Student: The target is a lipocalin family protein from Flavobacteriaceae, with this sequence: MKTLKLITLSLLFSITFFSCESDDDSSSSEPTTQELLAHKWFIKSVKPVGNPVHVNNDCEATSYYDFKSDGTFITDTFYINSVTNECLSGGYYEGTYTLLDNNETIHVTLGSVSGNYTITAISTSELILTAPGEFVFFR

The starting binder is a nanobody, numbered sequentially along its chain: QVQLVESGGGLVQAGGSLRLSCAASGSKLEYHPTGWYRQAPGKQRELVAAIFPGDFTMYADSVKGRFTLSRDNAKNTVYLQMNSLKPEDTAVYYCNVATKEEYWGQGTQVTVSS

A model of the two together, with the target as the first chain:
């Protein structure tokens, strides 16, 4: 009933093998979502629901989400002070994150509040989150 | 100098809705986390919802699915839509903006009758 794979021409025809886990390089050939996510990610742009995309200027693009491999979440937001023209931190926070829903959802906790991001794209160079607006990151 | 003005509180029956507003001057809300806190008589002030730069929103478990934050950058105003209100939601609601310093509005009373 099950088809059997023959390995070589040199084997006798009376030998039947199931194809075993010769494809066991799953942990070595492609990075996991956790491995891809666990980096510092700079904010390139944000699109609020029903509003135009905001593409970050050079100062705003130093704003980041840092997902540590130990589950620590750090974010800092930067803006131009209109009086001094300095790029200043306006919102450093530290909390935690976990991956849910088969690694499709990031659950973030900061103190007594929490929220979810949906991962809509992730690679070694780009992260796109939705919640429900769209957040585009680079690294 | 940042100033915050809350509005939209009032008396409502359980299961009803209210929309709170926090209008700001002296700072652009889009650059700073903005939170809604509430304080019931005899209780500590608690953070129930926060909106971050980039419009990421977070909620306390007690209000998730019932409360929704949004920001209108053109009006420099944050809104808290409060649905399916419960008597336990009765409190003074305060808007807070976290810059280098924290700024608070004077609060708006929400009363939910059973």
């Amino acid at each position: 009933m099950k088809t059997l794979k023959l390995i070589t021409l040199s084997l006798l025809f009376s030998i039947t093998f199931f194809s075993c886990e010769s494809d066991d390089d799953s942990s070595s050939s492609e990075p996991t979502t956790q491995e891809l996510l666990a980096h510092k990610w700079f904010i390139k742009s944000v699109k609020p629901v029903g509003n135009p995309v905001h593409v970050n200027n050079d100062c705003e693009a130093t704003s980041y989400y840092d997902f540590k491999s130990d589950g620590t979440f750090i974010t800092d937001t930067f803006y131009i002070n209109s009086v001094t023209n300095e790029c200043l931190s306006g919102g450093y926070y530290e909390g935690t994150y976990t991956l849910l829903d088969n690694n499709e959802t990031i659950h973030v906790t900061l103190g007594s509040v929490s929220g979810n991001y949906t991962i809509t794209a992730i690679s070694t160079s780009e992260l796109i989150l939705t919640a429900p607006g769209e957040f585009v990151f680079f690294r | 100098q940042v100033q915050l003005v809350e509005s939209g509180g009032g008396l409502v029956q359980a299961g009803g809705s209210l929309r709170l507003s926090c209008a700001a001057s002296g700072s652009k809300l889009e650059y700073h986390p903005t939170g809604w806190y509430r304080q019931a008589p005899g209780k500590q002030r608690e953070l129930v919802a926060a909106i971050f730069p980039g419009d990421f929103t977070m909620y306390a478990d007690s209000v998730k699915g019932r409360f929704t934050l949004s920001r209108d950058n053109a009006k420099n105003t944050v809104y808290l839509q409060m649905n399916s209100l419960k008597p336990e939601d009765t409190a003074v609601y305060y808007c807070n903006v976290a810059t280098k310093e924290e700024y608070w509005g004077q609060g708006t009373q929400v009363t939910v009758s059973s």

Tutor: Every structure here is computed, and every gain, loss or tie is an estimate rather than a measurement.

Student: The first trial changes the binder's Gly54 to Ala and Met58 to Ala, both in CDR2. Gly54 grazes target Val46 and Phe135, while Met58 lies against Val108, Thr109, Leu110, Val113 and Ser114. What does this do to binding?

Tutor: It is predicted to impair binding. Ala54 rests on target Phe135, but Ala58 keeps only Val113 and Ser114. Losing methionine's hydrophobic reach may be the cost, though the substitutions are not separated.

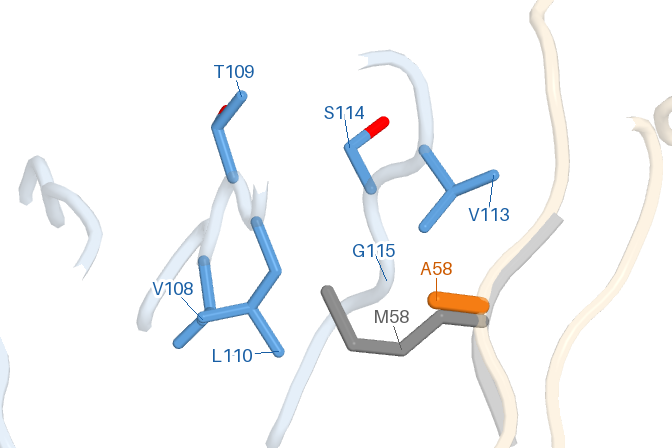
Met58 to Ala near target Val108, Leu110 and Val113, with the old side chain gray, the new one orange and target residues blue. Here and below, any dashes link polar atoms that lie close in one sampled model; a bond that most other predictions lack is treated as absent in the text.

Student: Were the binder to carry Phe56 to Ile and Met58 to Ile, how would it fare? Phe56, in CDR2, sits against target Gly115, Tyr117, Ala131 and Phe135.

Tutor: Likely far worse than the current lead, still the starting design. The complex cannot be modelled reliably, so there are no new contacts to interpret.

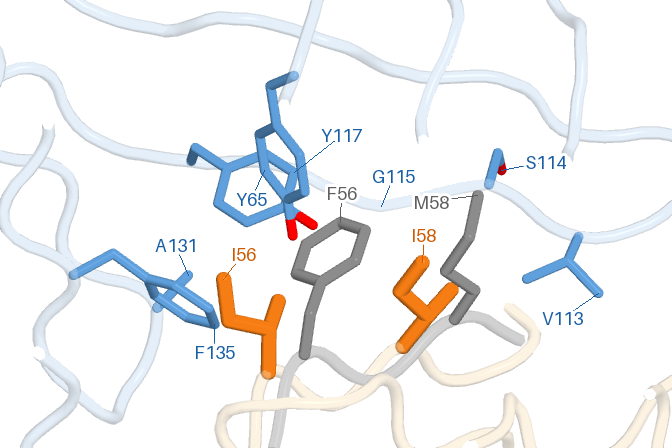
Phe56 to Ile and Met58 to Ile, with target Val113, Tyr117 and Phe135.

Student: Is Phe56 to Tyr expected to increase affinity, given the same neighbours?

Tutor: No, a decrease is expected. Tyr56 hydrogen-bonds to the backbone of target Gly115 and Asn116 but leaves Phe135. Those bonds may not repay the lost aromatic contact and the cost of taking a hydroxyl out of water.

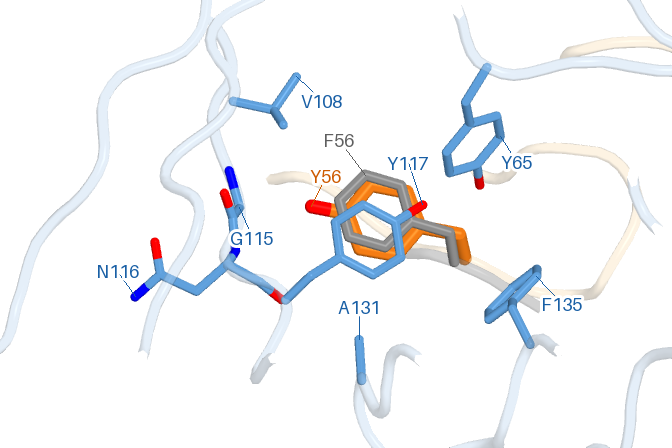
Phe56 to Tyr, with target Gly115, Asn116 and Phe135.

Student: What does Phe56 to Leu do in that spot?

Tutor: It weakens predicted binding. Leu56 touches target Tyr65 and Tyr117 but misses Gly115, Ala131 and Phe135, and binder Met58 slips off Thr109. In this setting, leucine seems to fill the space less well than the flat ring.

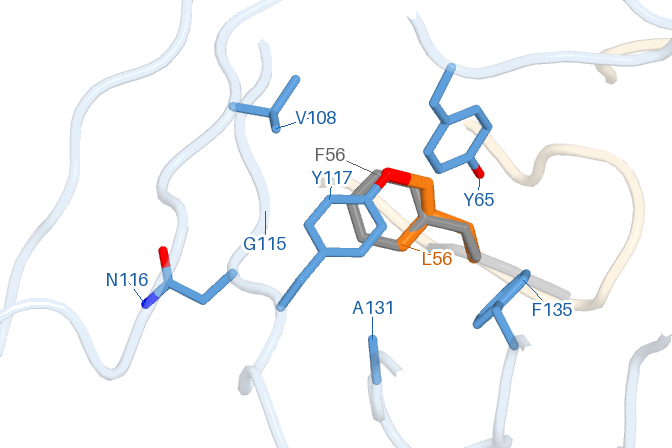
Phe56 to Leu, with target Tyr65, Tyr117 and Phe135.

Student: How would Met58 to Ala with Tyr59 to His fare? Met58 covers the target's Val108 to Ser114 stretch, and its CDR2 neighbour Tyr59 pairs backbones with Ser114.

Tutor: Likely worse than the current lead. His59 preserves the backbone hydrogen bond, but Ala58 again loses target Val108, Thr109 and Leu110, and binder Phe56 loses Ala131. Both trials with Ala58 point toward the missing methionine, without isolating it.

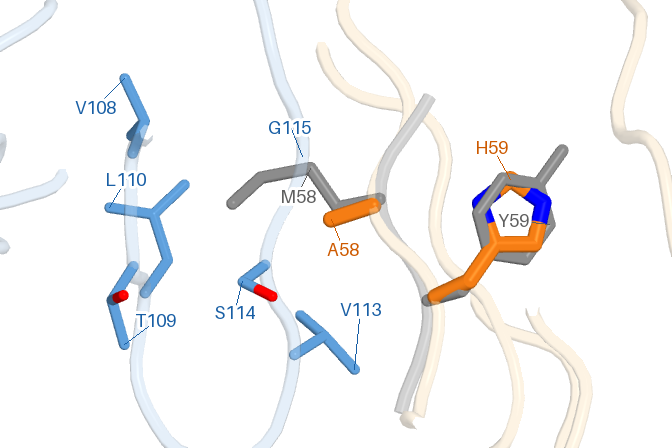
Met58 to Ala and Tyr59 to His, with target Leu110, Val113 and Ser114.

Student: Should Phe56 to Ile alone raise affinity, replacing the ring between target Gly115, Tyr117, Ala131 and Phe135?

Tutor: No, a large drop is expected. Ile56 retains only target Tyr117, and binder Met58 loses Thr109. Isoleucine branches close to the backbone and probably cannot reach across the site. This substitution could by itself account for the earlier double isoleucine result.

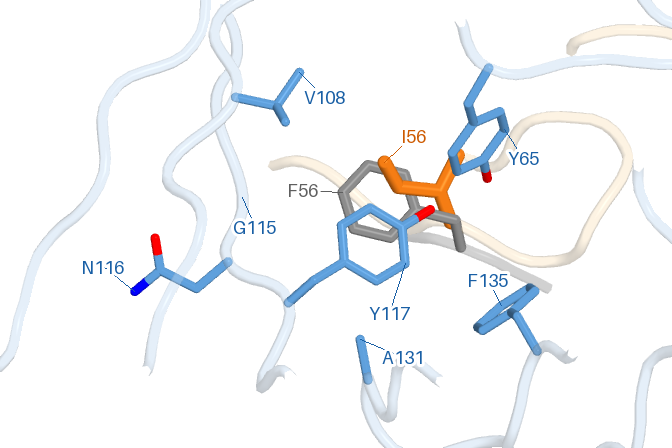
Phe56 to Ile, with target Tyr117, Ala131 and Phe135.

Student: In CDR1, His32 leans on target Tyr79. What is the effect of His32 to Leu?

Tutor: Predicted binding is about unchanged, so it is not kept. Leu32 touches target Tyr79 and Gly90. Nearby, binder Tyr31 moves from Tyr79 to target His54, while binder Ser27 picks up Tyr79 and Pro33 picks up Thr77. The loop appears to trade contacts evenly.

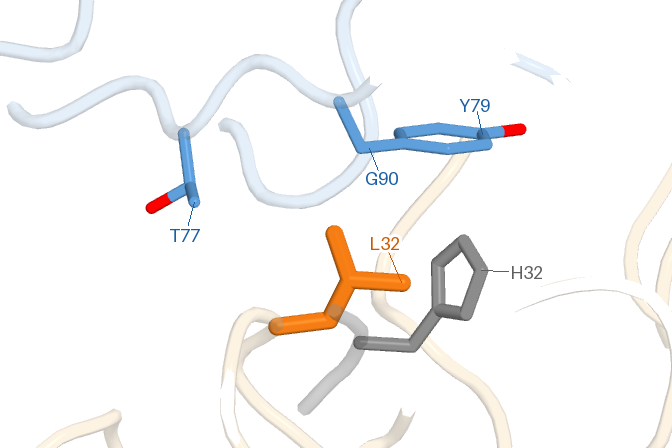
His32 to Leu, with target Thr77, Tyr79 and Gly90.

Student: How would the binder do with Asp55 to Thr? This CDR2 residue only brushes target Pro48 and Ala131.

Tutor: Likely far worse than the current lead. Thr55 makes just glancing contact with target Val46, Ala131 and Phe135, which does not explain such a drop. Perhaps a branched residue disturbs the shape of the loop.

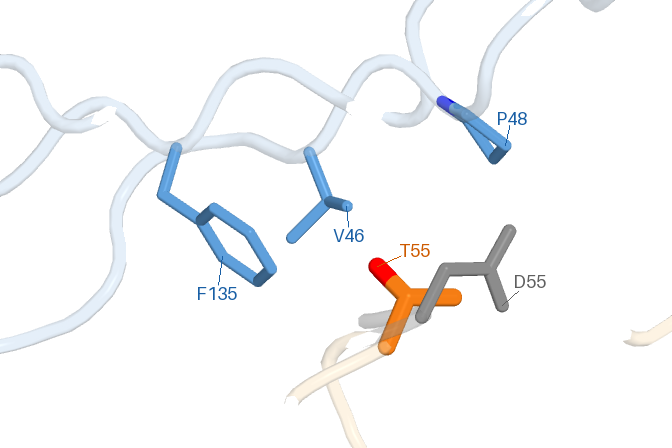
Asp55 to Thr, with target Val46, Pro48 and Phe135.

Student: Ala98, in CDR3, lies at the fringe of target Gly90 and Tyr93. Is Ala98 to Glu expected to increase affinity?

Tutor: No, little change is expected, and alanine stays. Glu98 lies against target Tyr93 and hydrogen-bonds to it, but that may only replace bonds both groups would make with water.

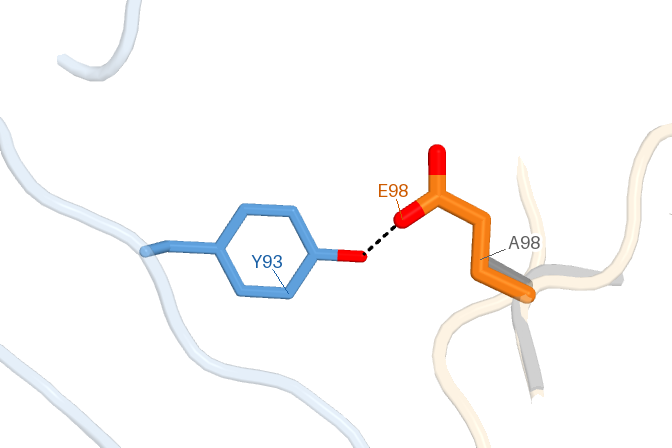
Ala98 to Glu, with target Tyr93.

Student: What does His32 to Phe do, where histidine meets target Tyr79?

Tutor: It enhances predicted binding, and this design becomes the current lead. Phe32 stays on target Tyr79, plausibly giving it a larger, less polar ring to rest against. Further away, binder Asp55 gains hydrogen bonds to the backbone of target Val49 and Gly133, so the benefit may be partly indirect.

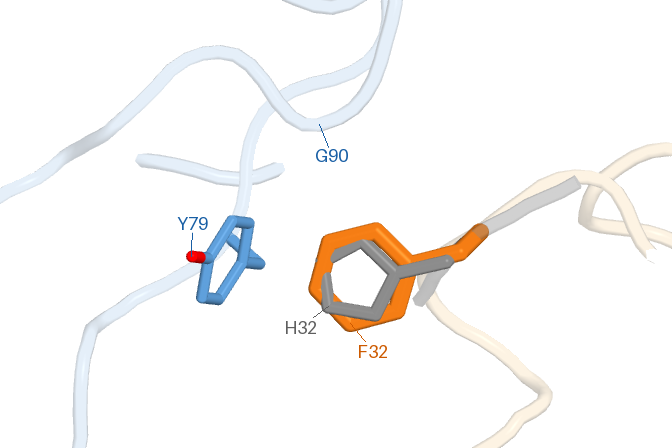
His32 to Phe, with target Tyr79 and Gly90.

Student: Were that design to carry Phe52 to Tyr, how would it compare? Phe52, in CDR2, nestles against target Tyr93 and Leu110.

Tutor: Likely far worse. Tyr52 keeps both neighbours, but binder Asp55 loses its new hydrogen bonds. The hydroxyl may fit poorly in this hydrophobic spot and displace the loop.

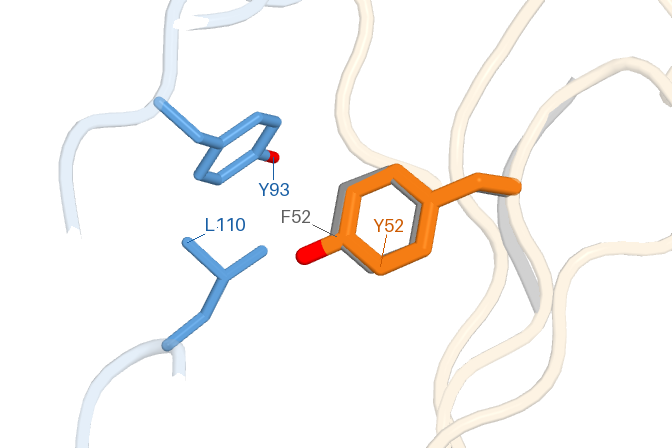
Phe52 to Tyr, with target Tyr93 and Leu110.

Student: Is Phe56 to Trp expected to help? In the current lead, Phe56 contacts target Val108, Gly115, Tyr117, Ala131 and Phe135.

Tutor: No, a large decrease in affinity is expected. Trp56 keeps target Val108 and Tyr117 and reaches Tyr65 and Phe73, but leaves the rest. Binder Asp55 loses target Pro48 and its bonds to Val49 and Gly133. The bigger ring probably fits only by moving the loop.

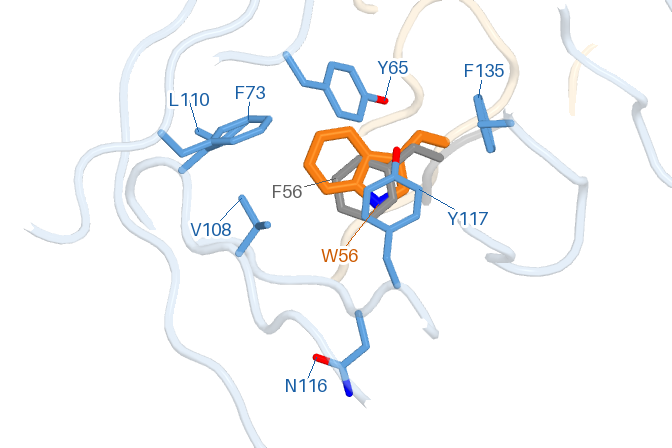
Phe56 to Trp, with target Tyr65, Phe73, Val108 and Tyr117.

Student: What happens with Gly54 to Tyr and Phe56 to Thr together? Gly54 skims target Val46, Gly133 and Phe135, and Phe56 sits as just described.

Tutor: Predicted binding improves, and both substitutions join Phe32 in the current lead. The binder shifts its pose. Tyr54 spreads over target Ile43, Val46, Thr77 and Phe135 and hydrogen-bonds to target Asn56, while binder Thr56 touches only Tyr117. Binder Pro33 gains Gly91, and Asp55 gives up Pro48, Val49 and Gly133. Tyr54 plausibly takes over as the loop's anchor, but the result belongs to the pair.

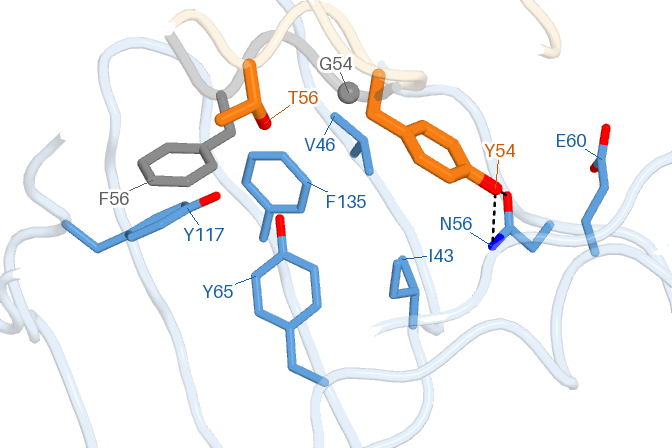
Gly54 to Tyr and Phe56 to Thr, with target Ile43, Val46, Asn56, Tyr117 and Phe135.

Student: How would Pro53 to Thr with Tyr54 to Gln fare? Pro53 rests on target Thr77, beside the patch that Tyr54 covers.

Tutor: Likely far worse than the current lead. Thr53 hardly reaches target Thr77, and Gln54 keeps only Val46 and Phe135, without the bond to target Asn56. Losing the broad ring, proline's rigidity or both could be responsible.

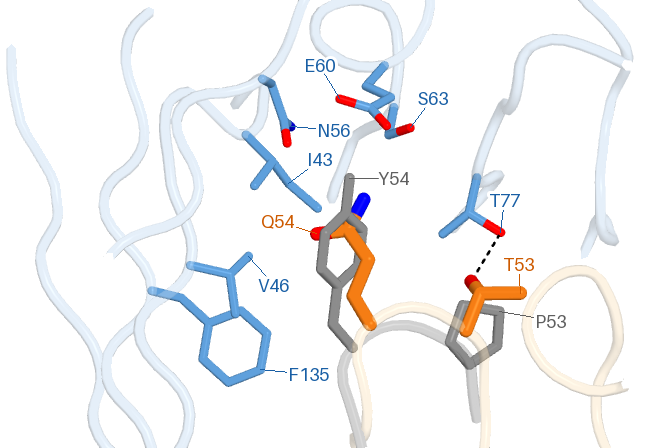
Pro53 to Thr and Tyr54 to Gln, with target Ile43, Val46, Asn56 and Thr77.

Student: Asp55 now has no stable contact with the target. Should Asp55 to Ser increase affinity?

Tutor: No real change is expected, so aspartate remains. Ser55 grazes target Tyr65, Tyr117 and Phe135. Binder Tyr54 gains contact with target Asn56 and Ser63 and a backbone hydrogen bond to Tyr65, but loses Phe135, and binder Pro33 and Leu47 each give up a contact. The charge seems dispensable in this pose.

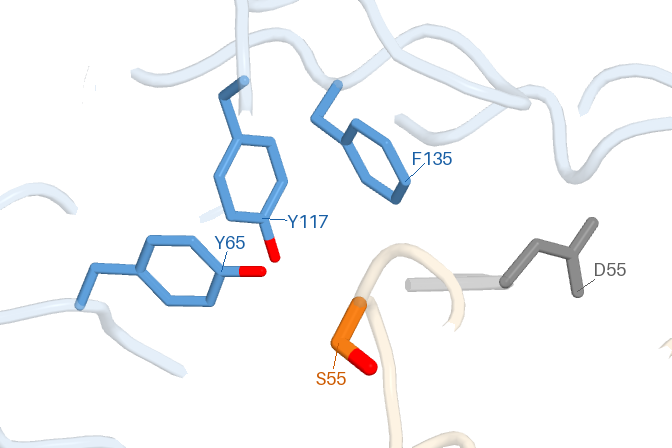
Asp55 to Ser, with the old binder laid onto the new pose beside target Tyr65, Tyr117 and Phe135.

Student: What does Phe32 to Gly do? The ring currently lies on target Tyr79 and Gly90.

Tutor: It sharply impairs predicted binding. Gly32 scarcely meets target Gly90, and binder Tyr54 comes off Ile43 and Thr77. Since histidine, leucine and phenylalanine all reach Tyr79, bulk here probably helps seat the binder. Glycine may also loosen CDR1.

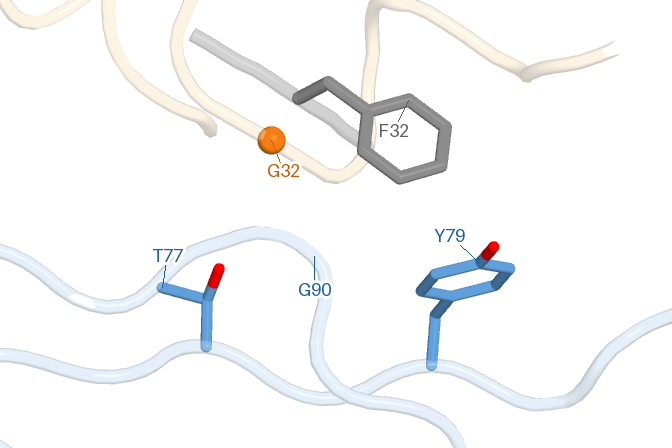
Phe32 to Gly, with target Thr77, Tyr79 and Gly90.

Student: How would Met58 to His with Tyr59 to Leu compare? Met58 contacts target Val108, Leu110, Val113 and Ser114, and Tyr59 still bonds to the Ser114 backbone.

Tutor: Likely worse than the current lead. Leu59 keeps that bond. His58 adds target Gly115 and Tyr117 but loses Val108, while binder Pro33 loses Gly91 and Tyr54 loses Thr77. A polar ring may suit this greasy surface less than flexible methionine, though Leu59 could contribute.

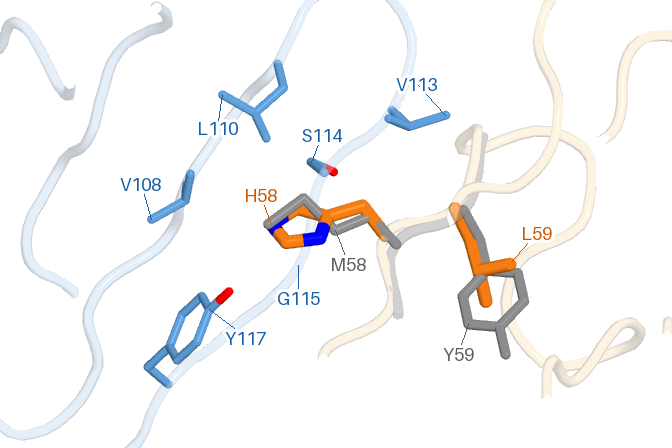
Met58 to His and Tyr59 to Leu, with target Val108, Leu110, Ser114 and Tyr117.

Student: Binder Thr56 touches only target Tyr117. Is Thr56 to Leu expected to increase affinity?

Tutor: Yes, an increase is expected, and it is kept. Leu56 fits against target Tyr65, Tyr117 and Phe135. Binder Thr57 gains a backbone hydrogen bond to Tyr117, Tyr54 settles against target Asn56 and Lys64 against Ser114, although binder Pro33 loses Gly91 and Leu47 its bond to Ser112. Leucine probably fills this aromatic hollow better than short, polar threonine. It fell short of phenylalanine earlier, but in a different pose, without Phe32 or Tyr54.

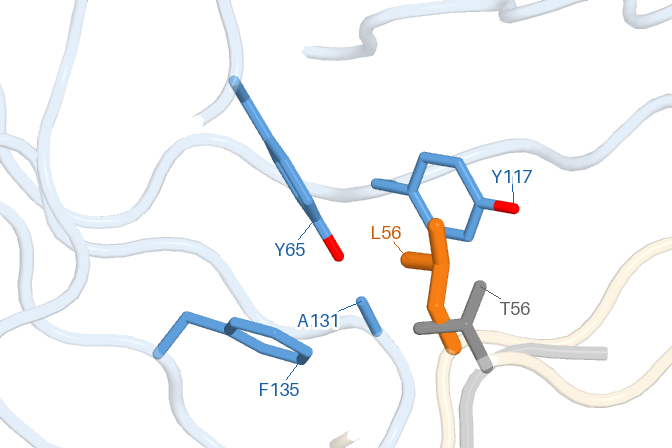
Thr56 to Leu, with target Tyr65, Tyr117 and Phe135.

Student: Which design comes out best overall?

Tutor: That last one, which carries His32 to Phe, Gly54 to Tyr and Phe56 to Leu relative to the start. It is predicted to bind far better, with a confidently modelled interface. Its sequence is: QVQLVESGGGLVQAGGSLRLSCAASGSKLEYFPTGWYRQAPGKQRELVAAIFPYDLTMYADSVKGRFTLSRDNAKNTVYLQMNSLKPEDTAVYYCNVATKEEYWGQGTQVTVSS

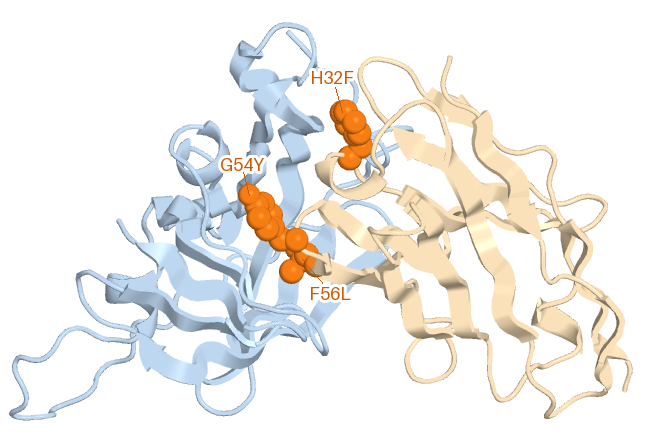
The whole final complex, with the target pale blue, the binder pale orange and the side chains that differ from the start as orange spheres.

Student: So what does this target want from a binder?

Tutor: The predictions favor a largely hydrophobic CDR2, supported by CDR1. Binder position 32 needs bulk against target Tyr79, with phenylalanine the best tried. Phe52 suits target Tyr93 and Leu110, and Pro53 covers Thr77. Tyr54 spans target Ile43, Val46 and Phe135 and bonds to Asn56. Alongside it, leucine at binder position 56 suits target Tyr65, Tyr117 and Phe135; with Gly54, phenylalanine does best there.

Met58 is worth keeping against target Val108, Leu110 and Val113, although it was never changed alone. Binder position 59 holds target Ser114 through its backbone, a bond that survives each side chain tried.

The predictions argue against glycine at binder position 32, tyrosine at 52, threonine at 55, and isoleucine, tyrosine or tryptophan at 56, at least in the settings tried. New side-chain hydrogen bonds alone, as with Tyr56 or Glu98, bring no predicted gain. Well-fitted nonpolar surface appears to matter more.